# Fitting a nanobody to the acidic helical face of a DUF4160 protein

A helical surface rich in glutamate and aspartate poses an awkward problem for a binder. Its carboxylates are comfortable in water, so covering the few hydrophobic side chains among them risks burying charge without a partner. The target here, a DUF4160 domain-containing protein from the Bacteroidota/Chlorobiota group, offers such a surface to a 113-residue nanobody. All structures and outcomes below are computed predictions, untested by experiment.

Target sequence: MPKLLIIGKFVFTIFSADIEEKRRHVHIISKKGRKYIVAKIWLEPNIEVEKTGNFSKEEINTILKLIEENSVIINEQLDLFYKGEKVKSIKLK

Starting nanobody: DVQLVESGGGLVQPGGSLRLSCAASESIFKRFGMAWYRQGPGEQRELVAVIYTSGSTLYADSVKGRFTISRDNAKNMVYLLMSNLRPEDTAVYYCNRNGRAPWGQGTQVTVSS

Co-folded model of the target and the binder:
Amino acid sequence: MPKLLIIGKFVFTIFSADIEEKRRHVHIISKKGRKYIVAKIWLEPNIEVEKTGNFSKEEINTILKLIEENSVIINEQLDLFYKGEKVKSIKLK
Amino acid sequence: DVQLVESGGGLVQPGGSLRLSCAASESIFKRFGMAWYRQGPGEQRELVAVIYTSGSTLYADSVKGRFTISRDNAKNMVYLLMSNLRPEDTAVYYCNRNGRAPWGQGTQVTVSS
């Protein structure tokens, strides 16, 4: 499971099993108590929530803004994933 | 509907300087980090620099210390100041919000003696 981008408590990732899915998307993982919660957000044709994954509405709005601000880096990392290249995680503040 | 317009390219000698401009719509400018890309002859398009809405920046290793990306929030403009230009900087330069189509026409930079 390559980690694309890490911002605060949010881990933006893509599952290796999703290599066959050609519609660009990301999963967002975060810790909630002793469990991890996972959202799925489509990037094409527009940024669109597929699954909120037990994130609050406020957290989803934050995630959407982070995706908008970081679309360049997220898409660069996804390009590496779809080419079959190693994806090195990028940490931002 | 993409509303990004690149300008400011030209012919310069090695060691010279040039400033590229990108006019963006207010809606894109306020929401997205903005980037410059370039594509040289026969090459794949590559990321050059990113500026976030916060003003924070990232640069490709090949241009660090020579190029400066900046933004003018009053005019919704993004700039790329290129200094100490080299022949390998010759490319069409593109402004973009997400690294994906659609792409503008770009602006040609040619560094040659």

Numbering is sequential along each chain and follows no antibody scheme. The site centres on the target's helical stretch from E68 to D79, bordered by R24, E44 and I47 in loops and L92 in a strand. Each step mutates the best binder so far, called the reference, and is judged against it.

## CDR1 and CDR2 around target E68 and E69

Step 1 makes Y52→L in CDR2, where the tyrosine only grazes target E69, N70, I73 and L92. Bearing this mutation, the binder is predicted to bind more strongly, and it becomes the reference. Leucine rests against target E69 and binder T53 adds a backbone hydrogen bond to that residue, although binder R100 loses its salt bridge to target E44. The smaller side chain may let the loop settle closer.

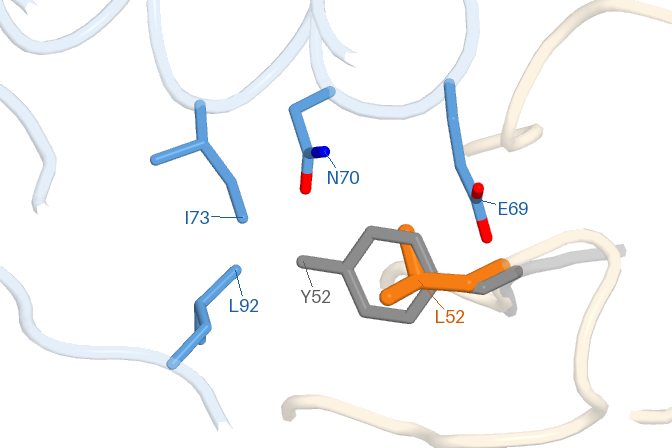
Y52→L beside target E69, N70, I73 and L92, with the old side chain gray, the new one orange and target residues blue. In every panel, a dashed line is a polar contact in that particular model; some don't hold up in repeat predictions, and the text doesn't count them.

Step 2 tries F32→Y + N98→D + G99→K. In CDR1, F32 lies against target E68; in CDR3, N98 has a backbone hydrogen bond to target N75 and G99 skims V72. In the model, the trio renders the binder far less sticky. No reliable complex emerges, so there are no contacts to show which mutation is responsible.

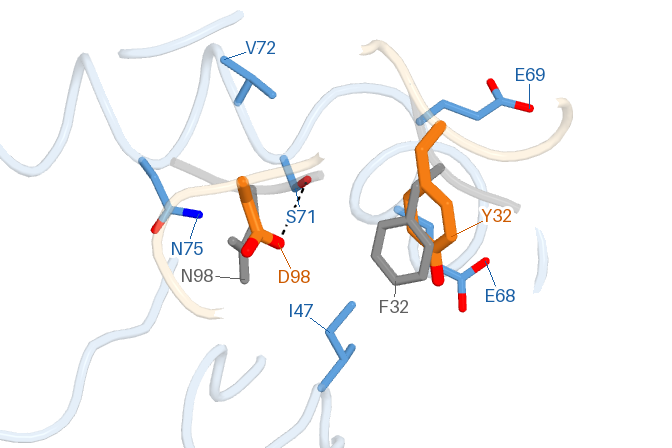
N98→D and F32→Y with target E68, S71, V72 and N75.

Step 3 isolates F32→Y, adding a hydroxyl to the ring that meets target E68. The predicted binding call is essentially no change, and the reference keeps phenylalanine. Tyrosine makes the same contact, suggesting that the shared ring does the work.

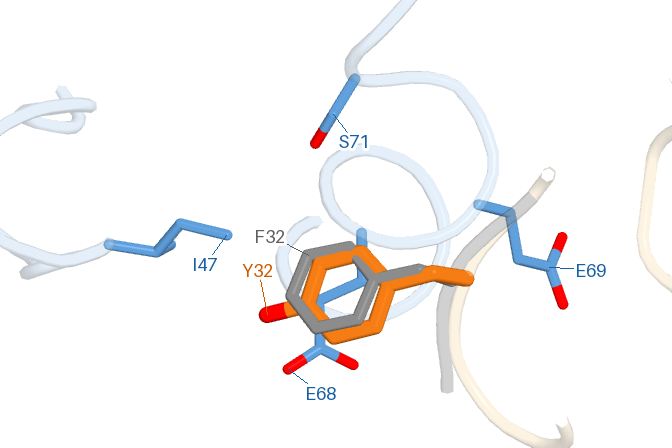
F32→Y with target I47, E68, E69 and S71.

Step 4 combines G33→K + T53→I + S54→N. All three original residues meet target E69: G33 through a hydrogen bond between backbones, T53 through backbone and side-chain hydrogen bonds, and S54 only faintly. In summary, the prediction is a large setback. The binder adopts a different pose, with K33 forming a salt bridge to target E68 and a backbone hydrogen bond to target N46. Binder I53 brushes that asparagine, and N54 finds no lasting partner. The new charge pair apparently cannot replace the bonds to E69.

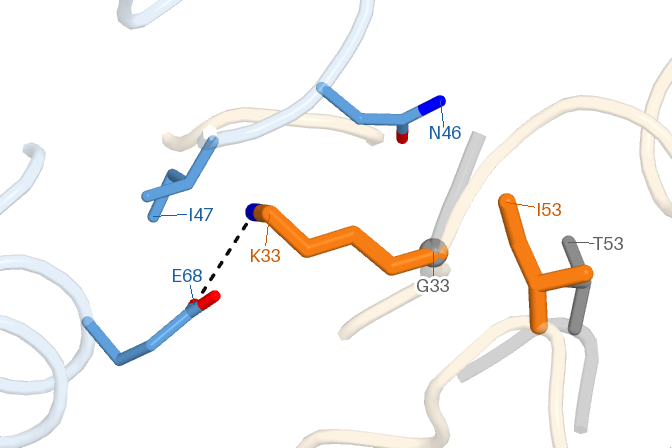
G33→K and T53→I near target N46, I47 and E68, with the old binder laid onto the new pose.

Step 5 makes T53→N alone, again replacing the threonine that hydrogen-bonds to target E69. The computed outcome is no real change in binding, and threonine stays. Asparagine hardly reaches E69, but binder R31 gains a backbone-to-backbone bond with it and binder F32 now meets target S71. These gains may offset the lost bonds.

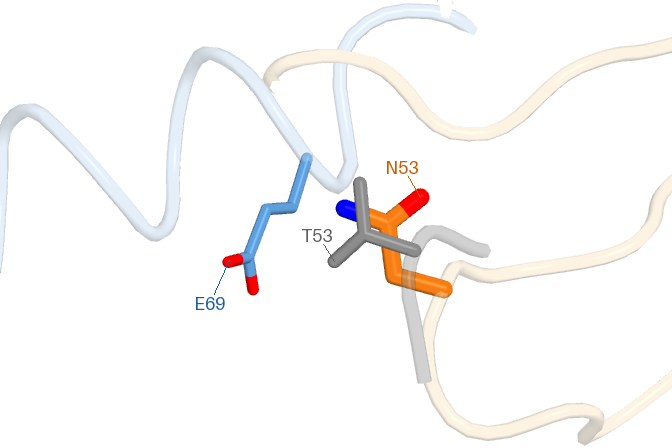
T53→N beside target E69.

## The arginines at either end of the site

Step 6, R31→L, replaces a CDR1 arginine that lies along target E68 and forms a salt bridge with it. With leucine there, the binder is expected to bind far less strongly. The model cannot place it with confidence, which suggests that the charge pair helps locate CDR1 in a way hydrocarbon alone cannot.

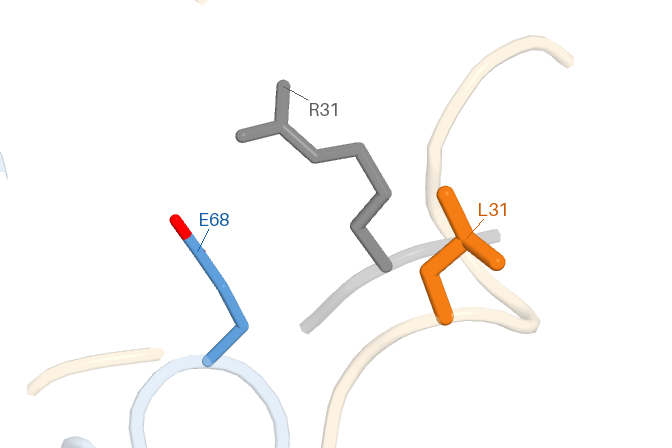
R31→L beside target E68.

Step 7 makes R100→Y in CDR3. The arginine touches target R24 and N75 and forms a salt bridge with D79, while sitting close to R24's like charge. This mutation leaves the modelled binder much less sticky. Tyrosine still touches R24 and N75 but has no salt bridge, so pairing with the acid probably outweighs the repulsion.

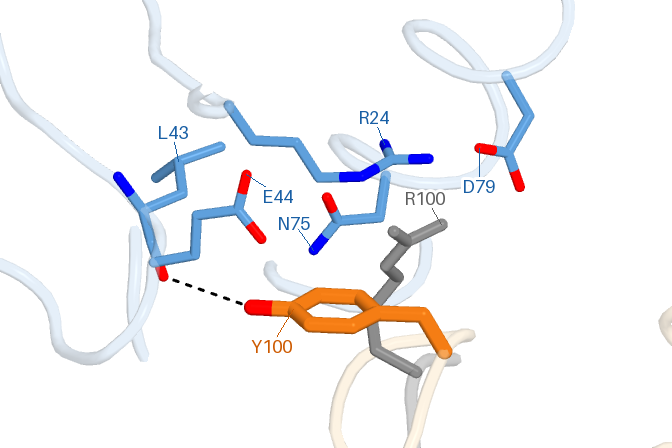
R100→Y among target R24, E44, N75 and D79.

## CDR3 along target S71 to D79

Step 8 tries F32→Y + M34→L + G99→S. F32 leans on target E68, M34 in CDR1 has no consistent target contact, and G99 just reaches target V72. The computed call is a large gain, and all three mutations enter the reference. Y32 now spans target E68 and S71, while S99 sits against target E76 and hydrogen-bonds to it. Since F32→Y alone is neutral, the serine hydroxyl is a plausible contributor, but an internal effect of L34 or cooperation among the three is also possible.

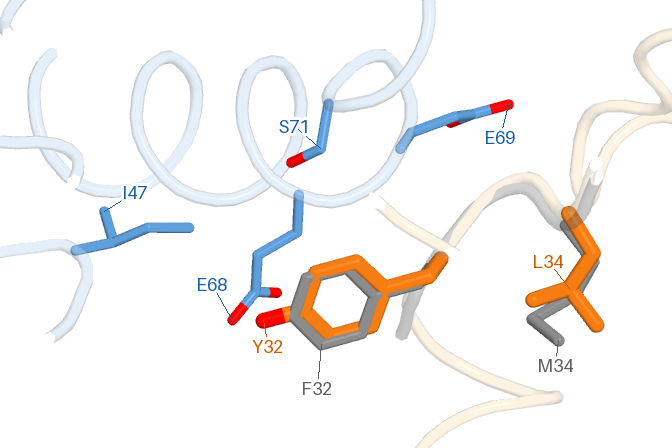
F32→Y and M34→L with target I47, E68, E69 and S71.

Step 9 pairs S56→T + N98→D. S56 in CDR2 has no regular partner, whereas N98 touches target S71 and has a backbone hydrogen bond to N75. The predicted verdict is an improvement, and both mutations are carried forward. T56 still has no steady contact, but D98 hydrogen-bonds to target S71 and lies against S71 and N75.

The surrounding contacts shift too. Target V72 gains packing from binder V50 and a backbone-to-backbone bond from binder R97. Binder S99 trades target E76 for D79, and binder T53 loses its backbone bond to target E69. Aspartate, a good acceptor for a serine hydroxyl, may reseat CDR3, though its effect is not separated from that of T56.

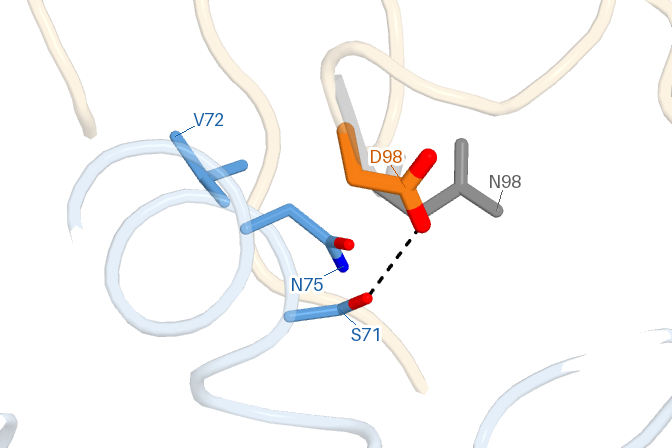
N98→D with target S71, V72 and N75.

## The hydrophobic centre and its polar borders

Step 10 makes R31→K + Y32→L + L58→I. R31 holds target E68 by packing and charge, and E69 by a backbone bond; Y32 covers target E68 and S71; L58 in CDR2 rests on target I73. The expected outcome is a large loss of binding. No dependable pose remains. Positive charge and hydrophobicity are preserved, so side-chain shape probably matters at one or more of these positions.

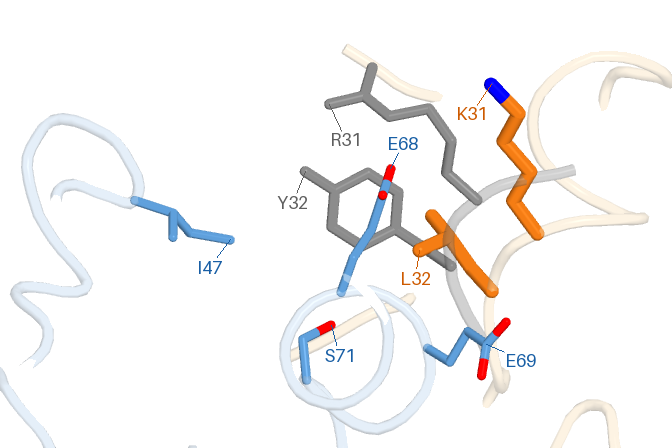
Y32→L and R31→K with target I47, E68, E69 and S71.

Step 11 tries A35→P + V50→I + T53→K. A35 in CDR1 and V50 in CDR2 both press on target V72, while T53 now only brushes target E69. Carrying these mutations, the binder is predicted to bind much more weakly. Its placement is uncertain. Proline could disturb the backbone and isoleucine could crowd V72, but neither is tested alone.

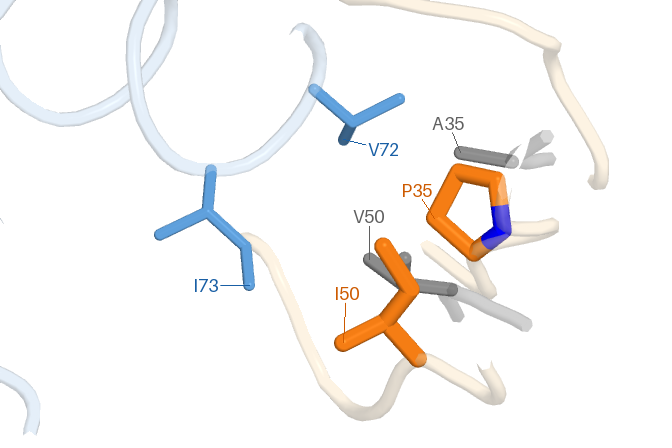
V50→I and A35→P beside target V72 and I73.

Step 12 combines R31→I + G33→H + R97→H. R31 and G33 bond to the backbone of target E69, R97 bonds to that of target V72, and R31 also pairs with target E68. The set makes the binder far less sticky in the prediction, with no convincing docked arrangement. Loss of the charge pair, as in step 6, and added bulk at position 33 are both plausible causes.

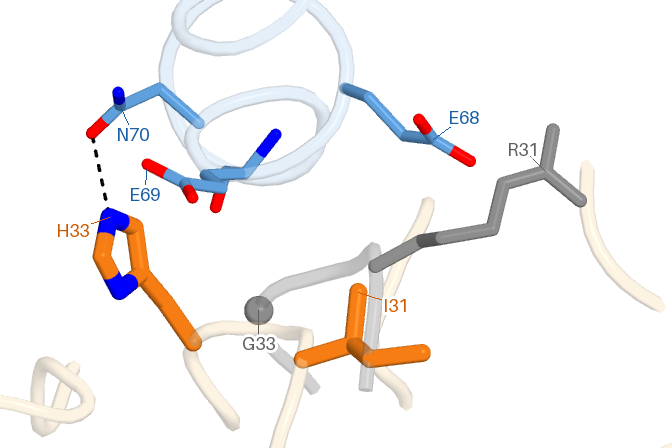
G33→H and R31→I with target E68, E69 and N70.

Step 13 makes N96→S + S99→D in CDR3, where N96 lightly touches target V72 and S99 hydrogen-bonds to target D79. The modelled binding call is a large loss. S96 keeps the faint contact, but D99 puts a negative charge beside target E76 and D79, and binder R31 loses its packing against target E68. Repulsion is the likeliest explanation. Compare the neighbouring binder D98, whose carboxylate has a neutral hydroxyl for a partner.

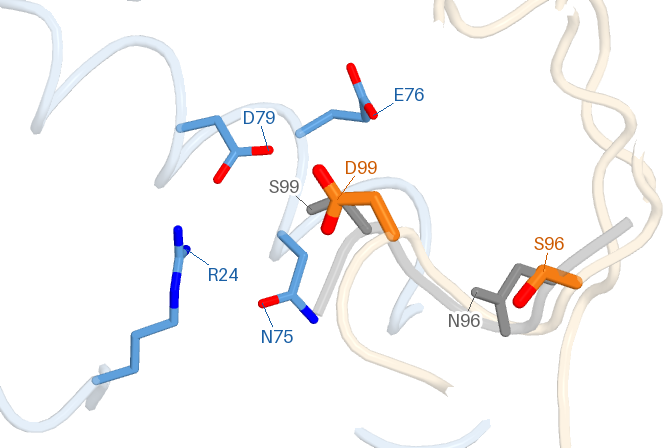
S99→D and N96→S with target R24, N75, E76 and D79.

Step 14 pairs A35→W + L52→I, changing residues that lie against target V72 and E69, respectively. In short, the model predicts a major setback. It yields no trustworthy pose. Tryptophan is probably too large for the space alanine fills, although isoleucine's different branching may also count.

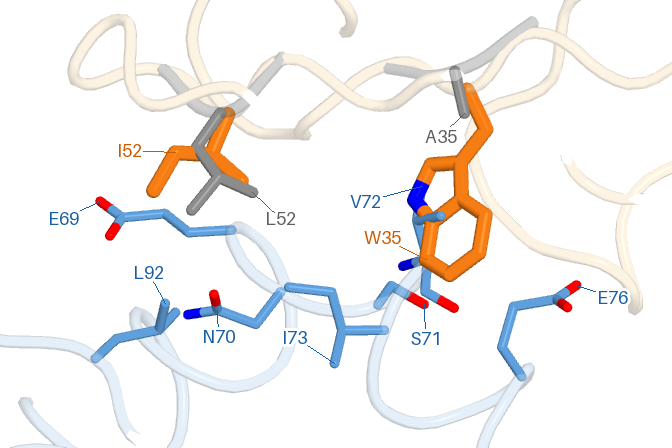
A35→W and L52→I near target E69, V72 and I73, with the variant laid onto the earlier design's pose.

## The CDR1 and CDR3 flanks

Step 15 tries R31→K + L34→M + S99→K. R31 engages target E68 and E69, L34 grazes target V72, and S99 bonds to target D79. The predicted outcome is a steep loss of binding. No well-defined complex is available to explain it. Lysine at 99 might seem suited to the nearby acids, but any benefit fails to rescue this combination or that of step 2.

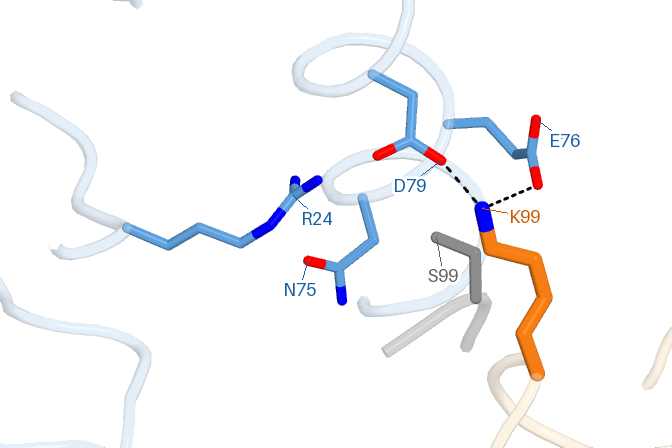
S99→K with target R24, N75, E76 and D79.

Step 16 makes R31→Q + Y32→I + L52→V, at positions that together cover target E68, E69 and S71. With these mutations, the binder is computed to bind far less strongly. Its position on the target is unresolved. Removing a charge, an aromatic ring and some of leucine's reach may leave too little to hold this end of the site.

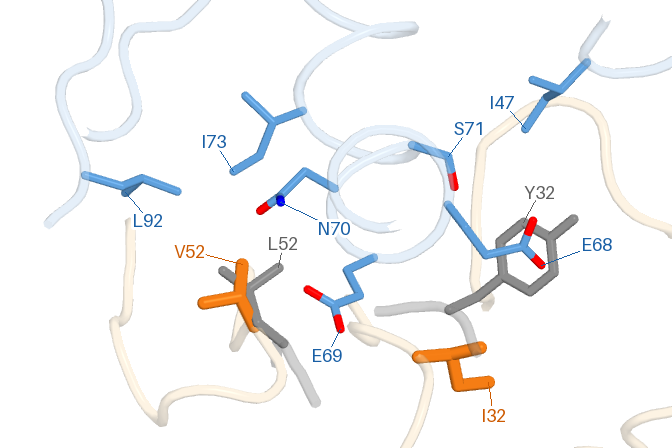
L52→V and Y32→I with target E68, E69, S71 and I73.

Step 17 pairs Y32→R + D98→T. Y32 lies against target E68 and S71, while D98 hydrogen-bonds to S71 and also touches target N75. The pair renders the modelled binder much less sticky. R32 touches E68 without forming a salt bridge and hydrogen-bonds to S71, while T98 has only a backbone bond to N75.

Elsewhere, binder Y37 gains a hydrogen bond to target E76 and binder S99 meets target V72. However, binder L47 and V50 both leave V72, and binder R31 loses its backbone bond to target E69. The new contacts seem a poor exchange for that central packing.

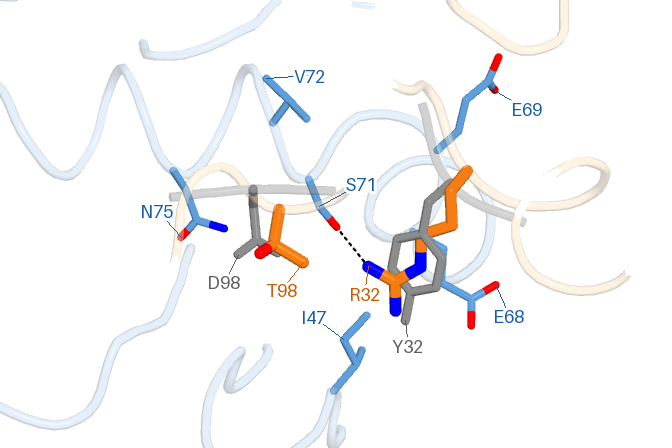
Y32→R and D98→T with target E68, S71, V72 and N75.

Step 18 combines G33→Q + R100→Y. G33 bonds to the backbone of target E69, and R100 touches target R24 and N75, with its salt bridge now going to target E44. The predicted call is a large loss. No credible pose is found. R100→Y is already costly alone in step 7, so the glutamine's share is unknown.

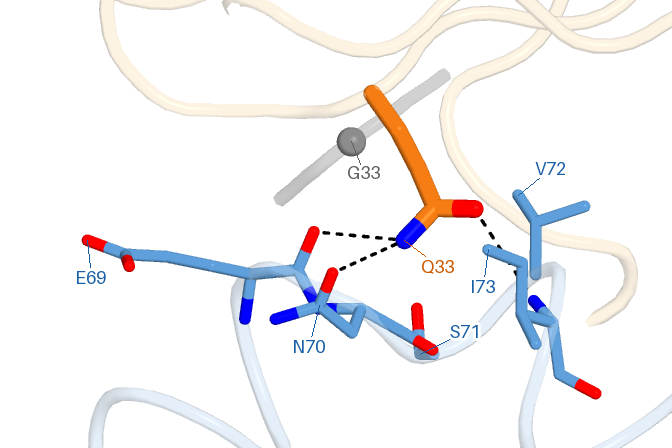
G33→Q with target E69, N70, S71, V72 and I73.

## The whole interface

The best design is the reference from step 9, carrying F32→Y + M34→L + Y52→L + S56→T + N98→D + G99→S. It is predicted to bind far better than the starting nanobody, and its interface is modelled with confidence.

Final sequence: DVQLVESGGGLVQPGGSLRLSCAASESIFKRYGLAWYRQGPGEQRELVAVILTSGTTLYADSVKGRFTISRDNAKNMVYLLMSNLRPEDTAVYYCNRDSRAPWGQGTQVTVSS

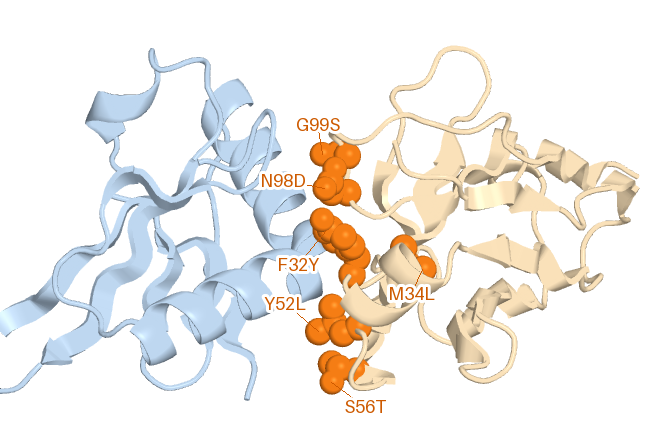
The final complex, with the target pale blue, the binder pale orange and side chains that differ from the start as orange spheres.

The predictions favor an arginine at each end of the binder's footprint: R31 against target E68, and R100 within reach of target E44 or D79. Single mutations support both, as they do leucine over tyrosine at binder position 52. Between the arginines, binder A35, V50 and framework L47 gather around target V72, while binder L58 covers target I73. Binder R31, G33 and R97 fasten the loops to the target's backbone.

The favored design also has short polar side chains in CDR3, with D98 facing target S71 and S99 facing target D79, although both are tested only in combinations. Binder position 32 accepts phenylalanine or tyrosine, and position 53 threonine or asparagine.

The predictions argue most directly against removing either flanking arginine. With less certainty, because the mutations come in groups, they also argue against bulk at binder positions 33 and 35, loss of the ring at 32, lysine as a substitute at 31, and a charge at 99, especially a negative one beside the target's acids.